# Building a minibinder along the strand of a BFN domain

We began with an 87-residue minibinder set against a BFN domain-containing protein from Planctomycetota.

The target: MSVQVELSRIYIREMSDIQIIELTELEGDRRFPIVIGLPEAFAIERRLKGIDIARPQTHDLLSSILTTLGGRFERIEINDLQSGTFFAALVITHDEQEIRIDSRPSDAIALGVANNVPIFVSDHVIEEASADDSLLGTMDDEGVGDPFVENDDFETGE

The starting binder: QSRRALILRIPAEYADVITDEDIDEIFAEVRERFGEEALDELQDILRMIGIDGLAPIYNSPDVPEDTREAARFFAERLRERAAARRQ

Predicted structure:
Amino acid sequence: MSVQVELSRIYIREMSDIQIIELTELEGDRRFPIVIGLPEAFAIERRLKGIDIARPQTHDLLSSILTTLGGRFERIEINDLQSGTFFAALVITHDEQEIRIDSRPSDAIALGVANNVPIFVSDHVIEEASADDSLLGTMDDEGVGDPFVENDDFETGE
Amino acid sequence: QSRRALILRIPAEYADVITDEDIDEIFAEVRERFGEEALDELQDILRMIGIDGLAPIYNSPDVPEDTREAARFFAERLRERAAARRQ
């Protein structure tokens, strides 16, 4: 089961690799952050503000490819959180069939934000992401490091 | 109806010392001192122009006084927190 959320805030720090978006339940009070990259944060900001640009950037080009081929954005589903990384699907209708495209939440949101594409989050995801303020800023959509915990750094103790 | 996202472009001078929590706490101070309506108006301004654009707003006689006071307060509190963190 899932709940509908909206993008409520975006924090942009140009000298940082870490930007944050905040998602909030439409019909509840839960909220959670996603750490995103600066290019995706700028794409979201520009499209939210409706800023015209002379040449299409990557997210504009992706949107144009989709619509030129006859597709339509239906919704964004943030459907998993694994080892601090959010996963999403961009759901598109093409030829009366639904197509699910794997996506980072930041990319899906950049594509959908100007057209009010609805965003849904699976219950288990929002439960985990909203439960502990100490996790703020530690969950992203770009992926964390190598799962090999015992790498060459073999430092002892903690 | 959905509200548009609040865009908070953190100026470079604050970026390494002001946290997202600091911003939320200052919003809470604005709400407490000036009320919910003044906070909503301040956030509407921030959605349009960002933090760097506040000085023209609180220096403009064309902007309602309550709005100017809230924007000035926000900007002053931001500067105060940044200064305290750099010591």
């Amino acid at each position: 089961m899932s709940v509908q959320v909206e993008l409520s805030r975006i924090y942009i720090r140009e000298m940082s690799d870490i930007q944050i978006i905040e998602l909030t339940e439409l019909e509840g009070d839960r909220r959670f952050p996603i750490v995103i990259g600066l290019p995706e944060a700028f794409a979201i900001e520009r499209r939210l503000k409706g800023i015209d640009i002379a040449r299409p950037q990557t997210h504009d080009l992706l949107s144009s490819i989709l619509t030129t081929l006859g597709g339509r954005f239906e919704r964004i589903e943030i459907n998993d959180l694994q080892s601090g990384t959010f996963f999403a699907a961009l759901v598109i209708t093409h030829d009366e069939q639904e197509i699910r495209i794997d996506s980072r939440p930041s990319d899906a949101i950049a594509l959908g934000v100007a057209n009010n594409v609805p965003i849904f989050v699976s219950d288990h995801v929002i439960e985990e992401a909203s439960a502990d303020d100490s996790l703020l800023g530690t969950m992203d959509d770009e992926g964390v490091g190598d799962p090999f915990v015992e790498n060459d750094d073999f430092e002892t103790g903690e | 109806q959905s509200r548009r996202a609040l865009i908070l472009r953190i100026p470079a001078e604050y970026a390494d010392v002001i946290t997202d929590e600091d911003i939320d706490e200052i919003f809470a101070e604005v709400r407490e001192r000036f009320g919910e309506e003044a906070l909503d108006e301040l956030q509407d301004i921030l959605r349009m122009i960002g933090i760097d654009g506040l000085a023209p707003i609180y220096n403009s006689p064309d902007v309602p006084e309550d709005t100017r006071e809230a924007a000035r307060f926000f900007a002053e509190r931001l500067r105060e927190r940044a200064a305290a963190r750099r010591q």

Binder residues Leu6 to Ile10 formed a strand that hydrogen-bonded, backbone to backbone, with the target's Ser8, Ile10 and Ile12. Binder Ile7 and Arg9 reached toward a target helix, while the binder's first helix lay over target Arg9, Tyr11 and Arg13.

Every structure and outcome here is a model's prediction, untested by experiment. We compared each trial with the parent, the best design up to that point.

## 1. I10D

I10D was predicted to diminish binding sharply. Binder Ile10 had paired with the backbone of target Ile12 and rested against target Arg13. Aspartate might seem a natural partner for arginine, but the variant could not be placed reliably. It probably sacrificed both nonpolar packing and isoleucine's preference for strands.

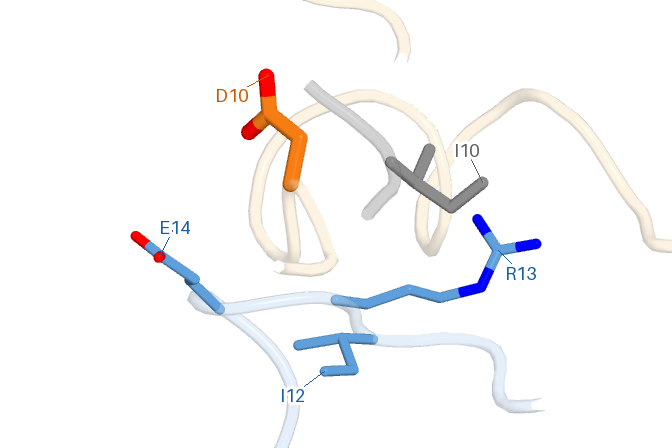
I10D overlaid on the parent's pose, with the old side chain gray, the new one orange, and target Ile12, Arg13 and Glu14 blue. These views use one predicted model apiece and draw its polar contacts as dashes; only those that persist from model to model count as bonds in the text.

## 2. F27V

F27V brought a large predicted loss. Phe27, on the binder's first helix, had lain against target Arg9, and without it no clear binding arrangement emerged. Valine is likely too short to cover an arginine as an aromatic ring can.

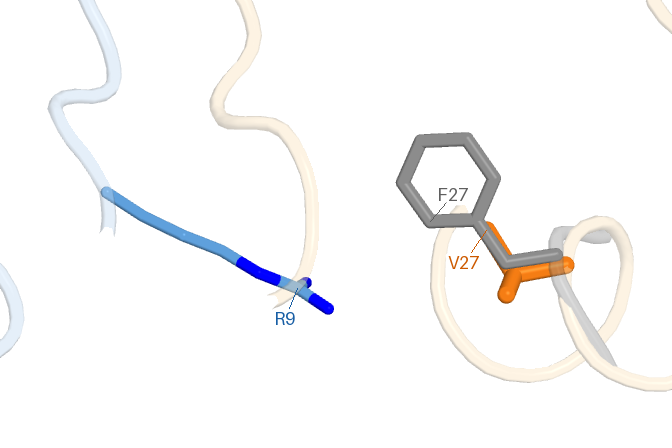
F27V superimposed on the parent's pose beside target Arg9.

## 3. S2Y and R9L

Together, S2Y and R9L were strongly disfavored by the calculation. Binder Ser2 had hydrogen-bonded to target Glu6. Binder Arg9 had touched target Ile12 and Phe42 and formed salt bridges with Glu14 and Glu45. Leucine cannot make those bridges, a plausible cost, but the variant's position was uncertain and either substitution could have been responsible.

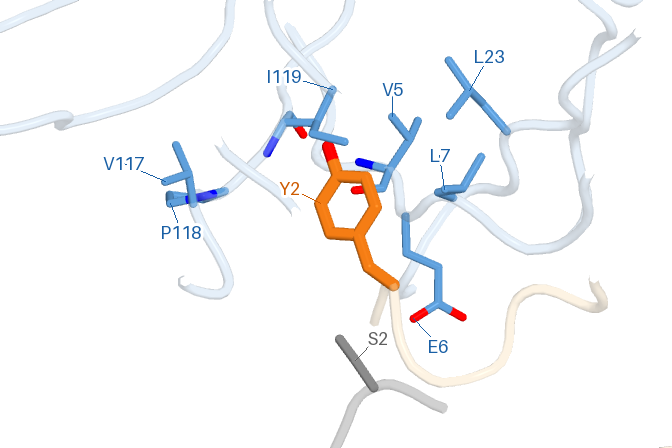
S2Y laid onto the parent's pose near target Val5, Glu6 and Leu7.

## 4. I10P and A12I

With I10P and A12I, predicted affinity fell. Ala12, in a binder loop, had only grazed target Met15, whereas binder Ile10 belonged to the paired strand. Proline lacks an amide hydrogen and may have disturbed that pairing, though no dependable model was available to separate the two changes.

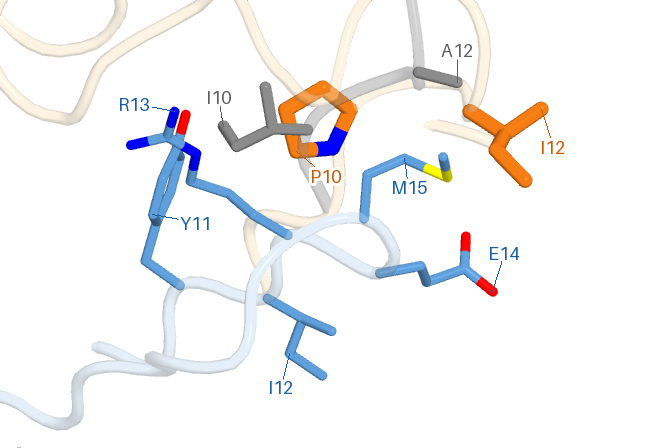
I10P and A12I alongside target Tyr11 through Met15.

## 5. A5F and D24M

The predicted effect of A5F with D24M was strongly negative. Binder Ala5 had nestled against target Leu7 and Ser8, and binder Asp24 had formed a salt bridge with target Arg9. Phenylalanine may have crowded the approach to the strand, but with the complex unresolved, the cause stayed open.

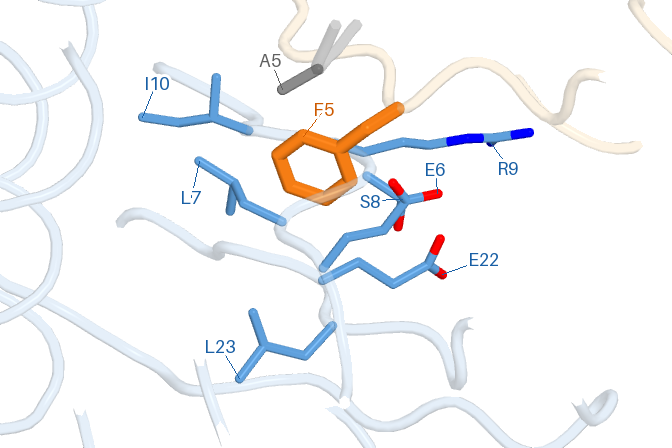
A5F placed on the parent's pose near target Leu7, Ser8 and Arg9.

## 6. I7V and I10V

I7V with I10V gave a predicted loss. Binder Ile7 had sat among target Ile10, Glu45, Leu48 and Lys49, and binder Ile10 against target Arg13. Each valine kept the branching that suits a strand but gave up a carbon. No trustworthy placement showed which trimming mattered.

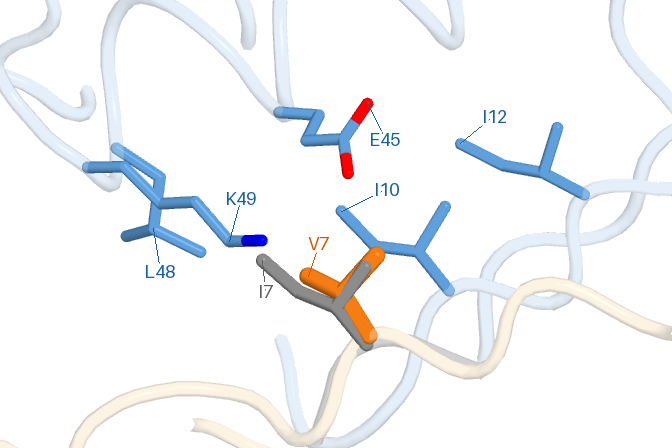
I7V near target Ile10, Glu45, Leu48 and Lys49.

## 7. A15D and Q43R

The calculation disfavored A15D with Q43R. Binder Ala15 had lain against target Arg13 and hydrogen-bonded to it through the backbone, while binder Gln43 only brushed target Arg9. Aspartate could have upset the snug loop, or the new arginine could have repelled target Arg9; the model was too uncertain to say.

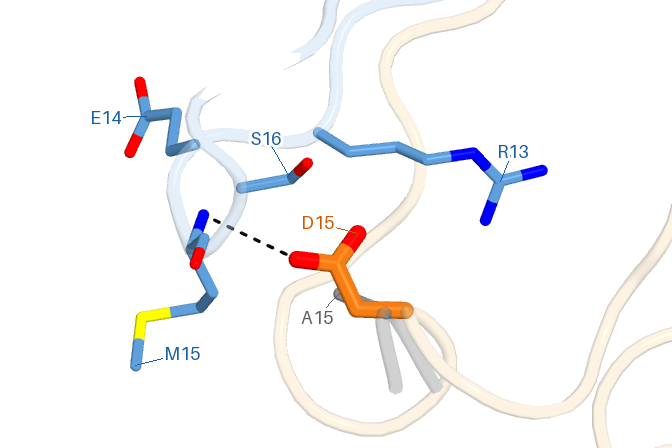
A15D beside target Arg13, Glu14 and Met15.

## 8. A5T and I23W

A5T with I23W was predicted to boost binding. Where binder Ala5 had simply touched target Leu7 and Ser8, Thr5 hydrogen-bonded to the Leu7 backbone and packed against Leu7, Arg9 and Leu48. Threonine's hydroxyl and methyl suit such a mixed surface. Binder Trp23 kept isoleucine's contact with target Tyr11, offering a broader face. Either may have helped.

Nearby, binder Ile10 gained a backbone bond to target Glu14, and binder Asp16 a salt bridge to target Arg13. Binder Arg9 let go of target Ile12 and Glu14, and binder Ile18 of Arg13. This design became the parent.

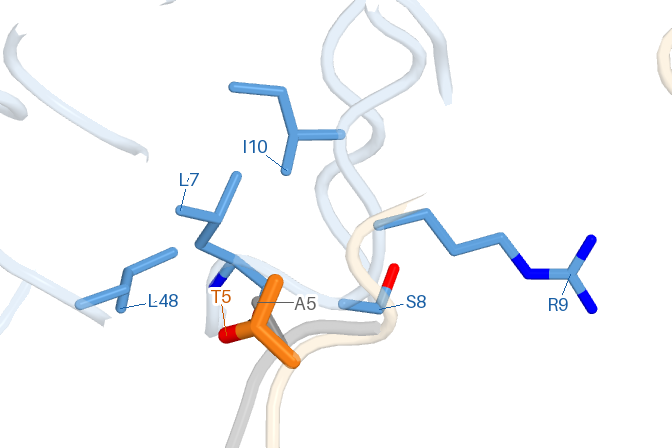
A5T among target Leu7, Ser8, Arg9 and Leu48.

## 9. L8N and D24S

Predicted affinity fell steeply with L8N and D24S. Binder Leu8 had paired with target Ile10 and Ile12 and leaned on Tyr11; binder Asp24 had bridged to target Arg9 and Arg31. The variant found no convincing fit. Asparagine, polar and poorly suited to strands, was a reasonable suspect, although serine may have contributed.

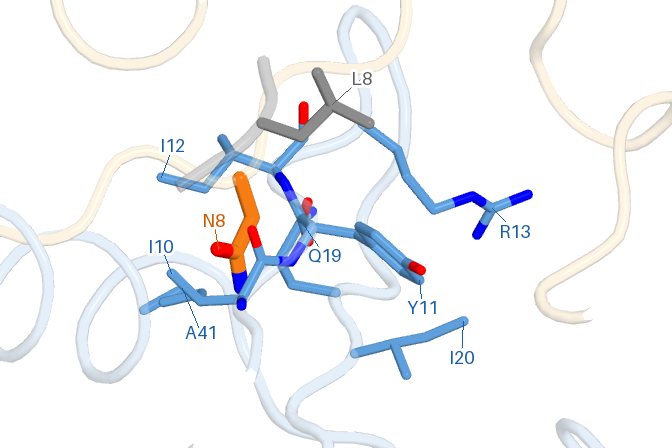
L8N overlaid on the parent's pose near target Ile10, Tyr11 and Ile12.

## 10. L6N and D52I

L6N with D52I produced a large predicted loss. Binder Leu6 had paired with target Ser8 and Ile10 and packed against Arg9. Removing binder Asp52 might have eased repulsion from target Glu14, yet the variant could not be positioned with confidence. Again, asparagine may have weakened the strand.

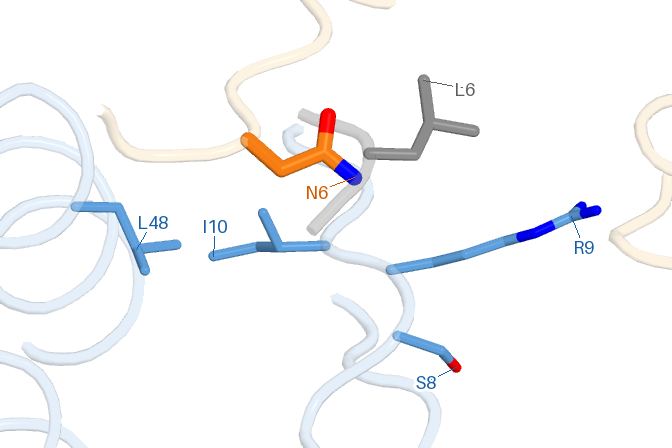
L6N superimposed on the parent's pose near target Ser8, Arg9 and Ile10.

## 11. D20L, D24Y and I57V

D20L, D24Y and I57V together gave a large predicted gain. Binder Asp20 had touched target Tyr11 and Leu136; Leu20 instead met Tyr11, Ile20 and Pro33, a greasy patch that suits leucine. Binder Tyr24 traded aspartate's salt bridges with target Arg9 and Arg31 for packing against both, and removed a negative charge near target Glu22. Binder position 57 had no lasting target contact before or after.

Better packing and less repulsion probably outweighed the lost bridges, though no substitution was tested alone. All three were carried forward.

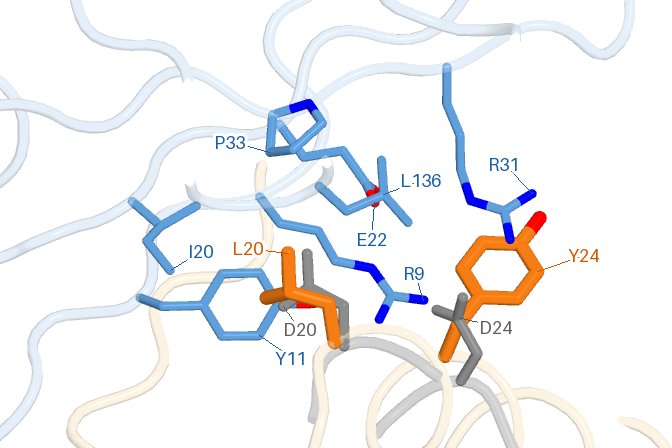
D20L and D24Y with target Arg9, Tyr11, Ile20, Glu22, Arg31 and Pro33.

## 12. L6A, L8F and I10L

L6A, L8F and I10L were heavily disfavored by the calculation. The original binder residues had paired with the target's strand while their side chains covered its Arg9, Tyr11 and Arg13. The replacements were all nonpolar, yet no reliable complex emerged, suggesting that size and shape mattered too.

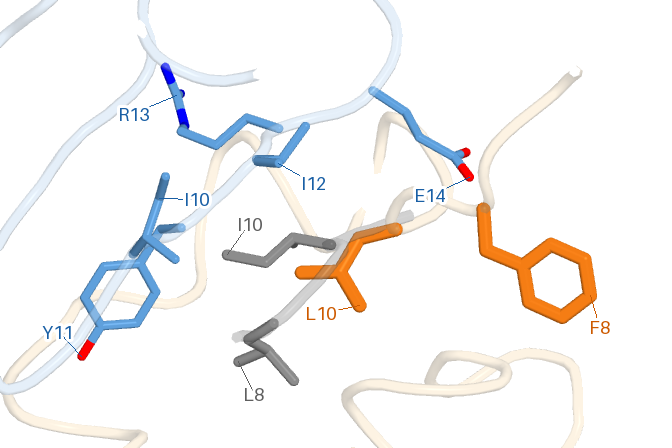
L8F and I10L laid onto the parent's pose along target Ile10 through Glu14.

## 13. L6I, I7V and D16N

For L6I, I7V and D16N, the predicted effect was negative. Binder Ile6 retained leucine's contacts. Binder Val7 lost touch with target Leu48, and binder Asn16 reduced the salt bridge with target Arg13 to a hydrogen bond. Binder Tyr24 gained a hydrogen bond to target Glu22 and contact with Leu136. The missing charge may have been costly, but the contacts did not single out a cause.

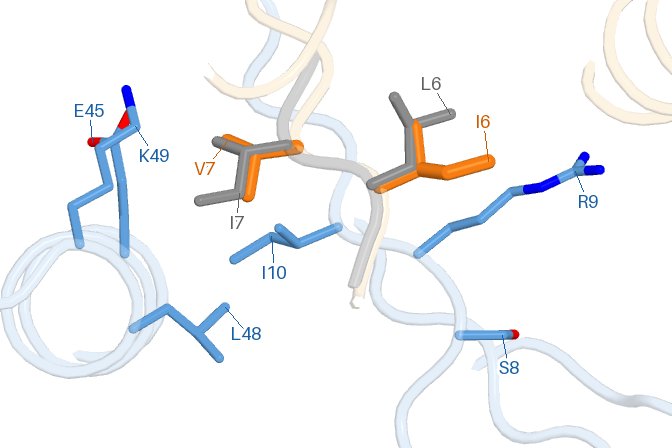
I7V and L6I near target Arg9, Ile10, Glu45, Leu48 and Lys49.

## 14. I10M

I10M was predicted to diminish binding greatly. Binder Ile10 had packed against target Tyr11 and Arg13 while pairing with Ile12 and Glu14. Methionine left the binding mode undefined. Every variant altering this position had fared worse, hinting that it needed isoleucine's particular size and branching.

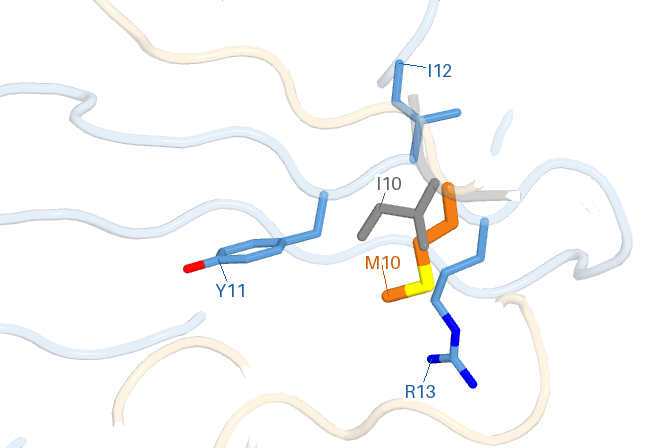
I10M placed on the parent's pose beside target Tyr11, Ile12 and Arg13.

## 15. I7V

With I7V alone, predicted affinity rose. Binder Val7 kept target Ile10, Glu45 and Lys49 but no longer reached Leu48. Binder Tyr24 gained a hydrogen bond to target Glu22, while binder Arg47 lost its contacts with Lys49. A smaller side chain may have let the binder settle differently, though the contacts did not fully explain the gain.

The substitution was kept. In hindsight, the loss in trial 13 pointed to L6I, D16N or both, and that in trial 6, on an earlier parent, more tentatively to I10V.

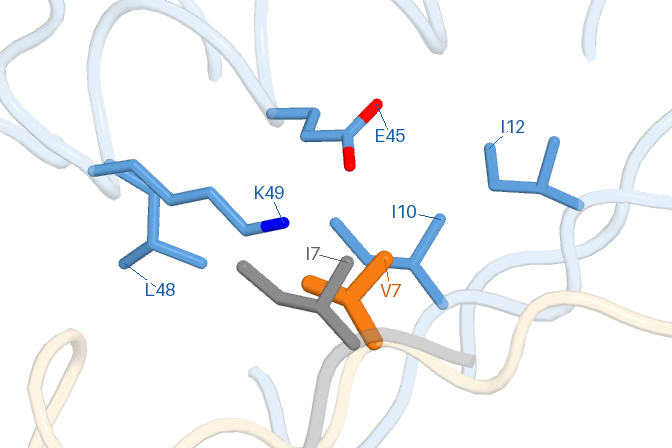
I7V facing target Ile10, Glu45, Leu48 and Lys49.

## What this target wants

The best design combined A5T, I7V, D20L, I23W, D24Y and I57V. It had a confidently modelled interface and a large predicted gain over the start.

Its sequence: QSRRTLVLRIPAEYADVITLEDWYEIFAEVRERFGEEALDELQDILRMIGIDGLAPVYNSPDVPEDTREAARFFAERLRERAAARRQ

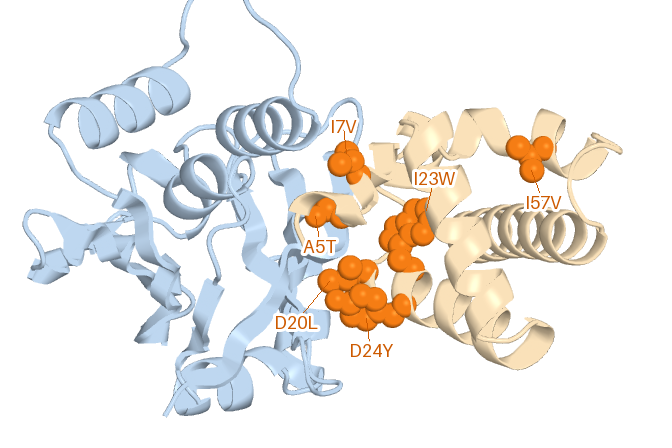
The final complex, with the target pale blue, the binder pale orange and side chains that differ from the start as orange spheres.

The predictions favored a binder strand paired with target Ser8 through Glu14. Along it, they favored leucines at binder positions 6 and 8 and isoleucine at 10, covering target Arg9, Tyr11 and Arg13. On the opposite face, binder Val7 fitted toward the target helix, and binder Arg9 bridged to target Glu45. The flanking binder loops contributed a small hydrogen-bonding Thr5, a compact Ala15, and an acidic Asp16 facing target Arg13.

On the binder's first helix, the predictions favored broad packing: Leu20 against target Tyr11 and Pro33, Trp23 against Tyr11, Tyr24 against Glu22 and Arg31, and Phe27 against Arg9.

The clearest things to avoid were replacing binder Ile10 and shrinking binder Phe27. Asparagine or proline in the strand, removal of binder Arg9 and a bulky ring at position 5 were also disfavored, though each was tested only alongside other substitutions.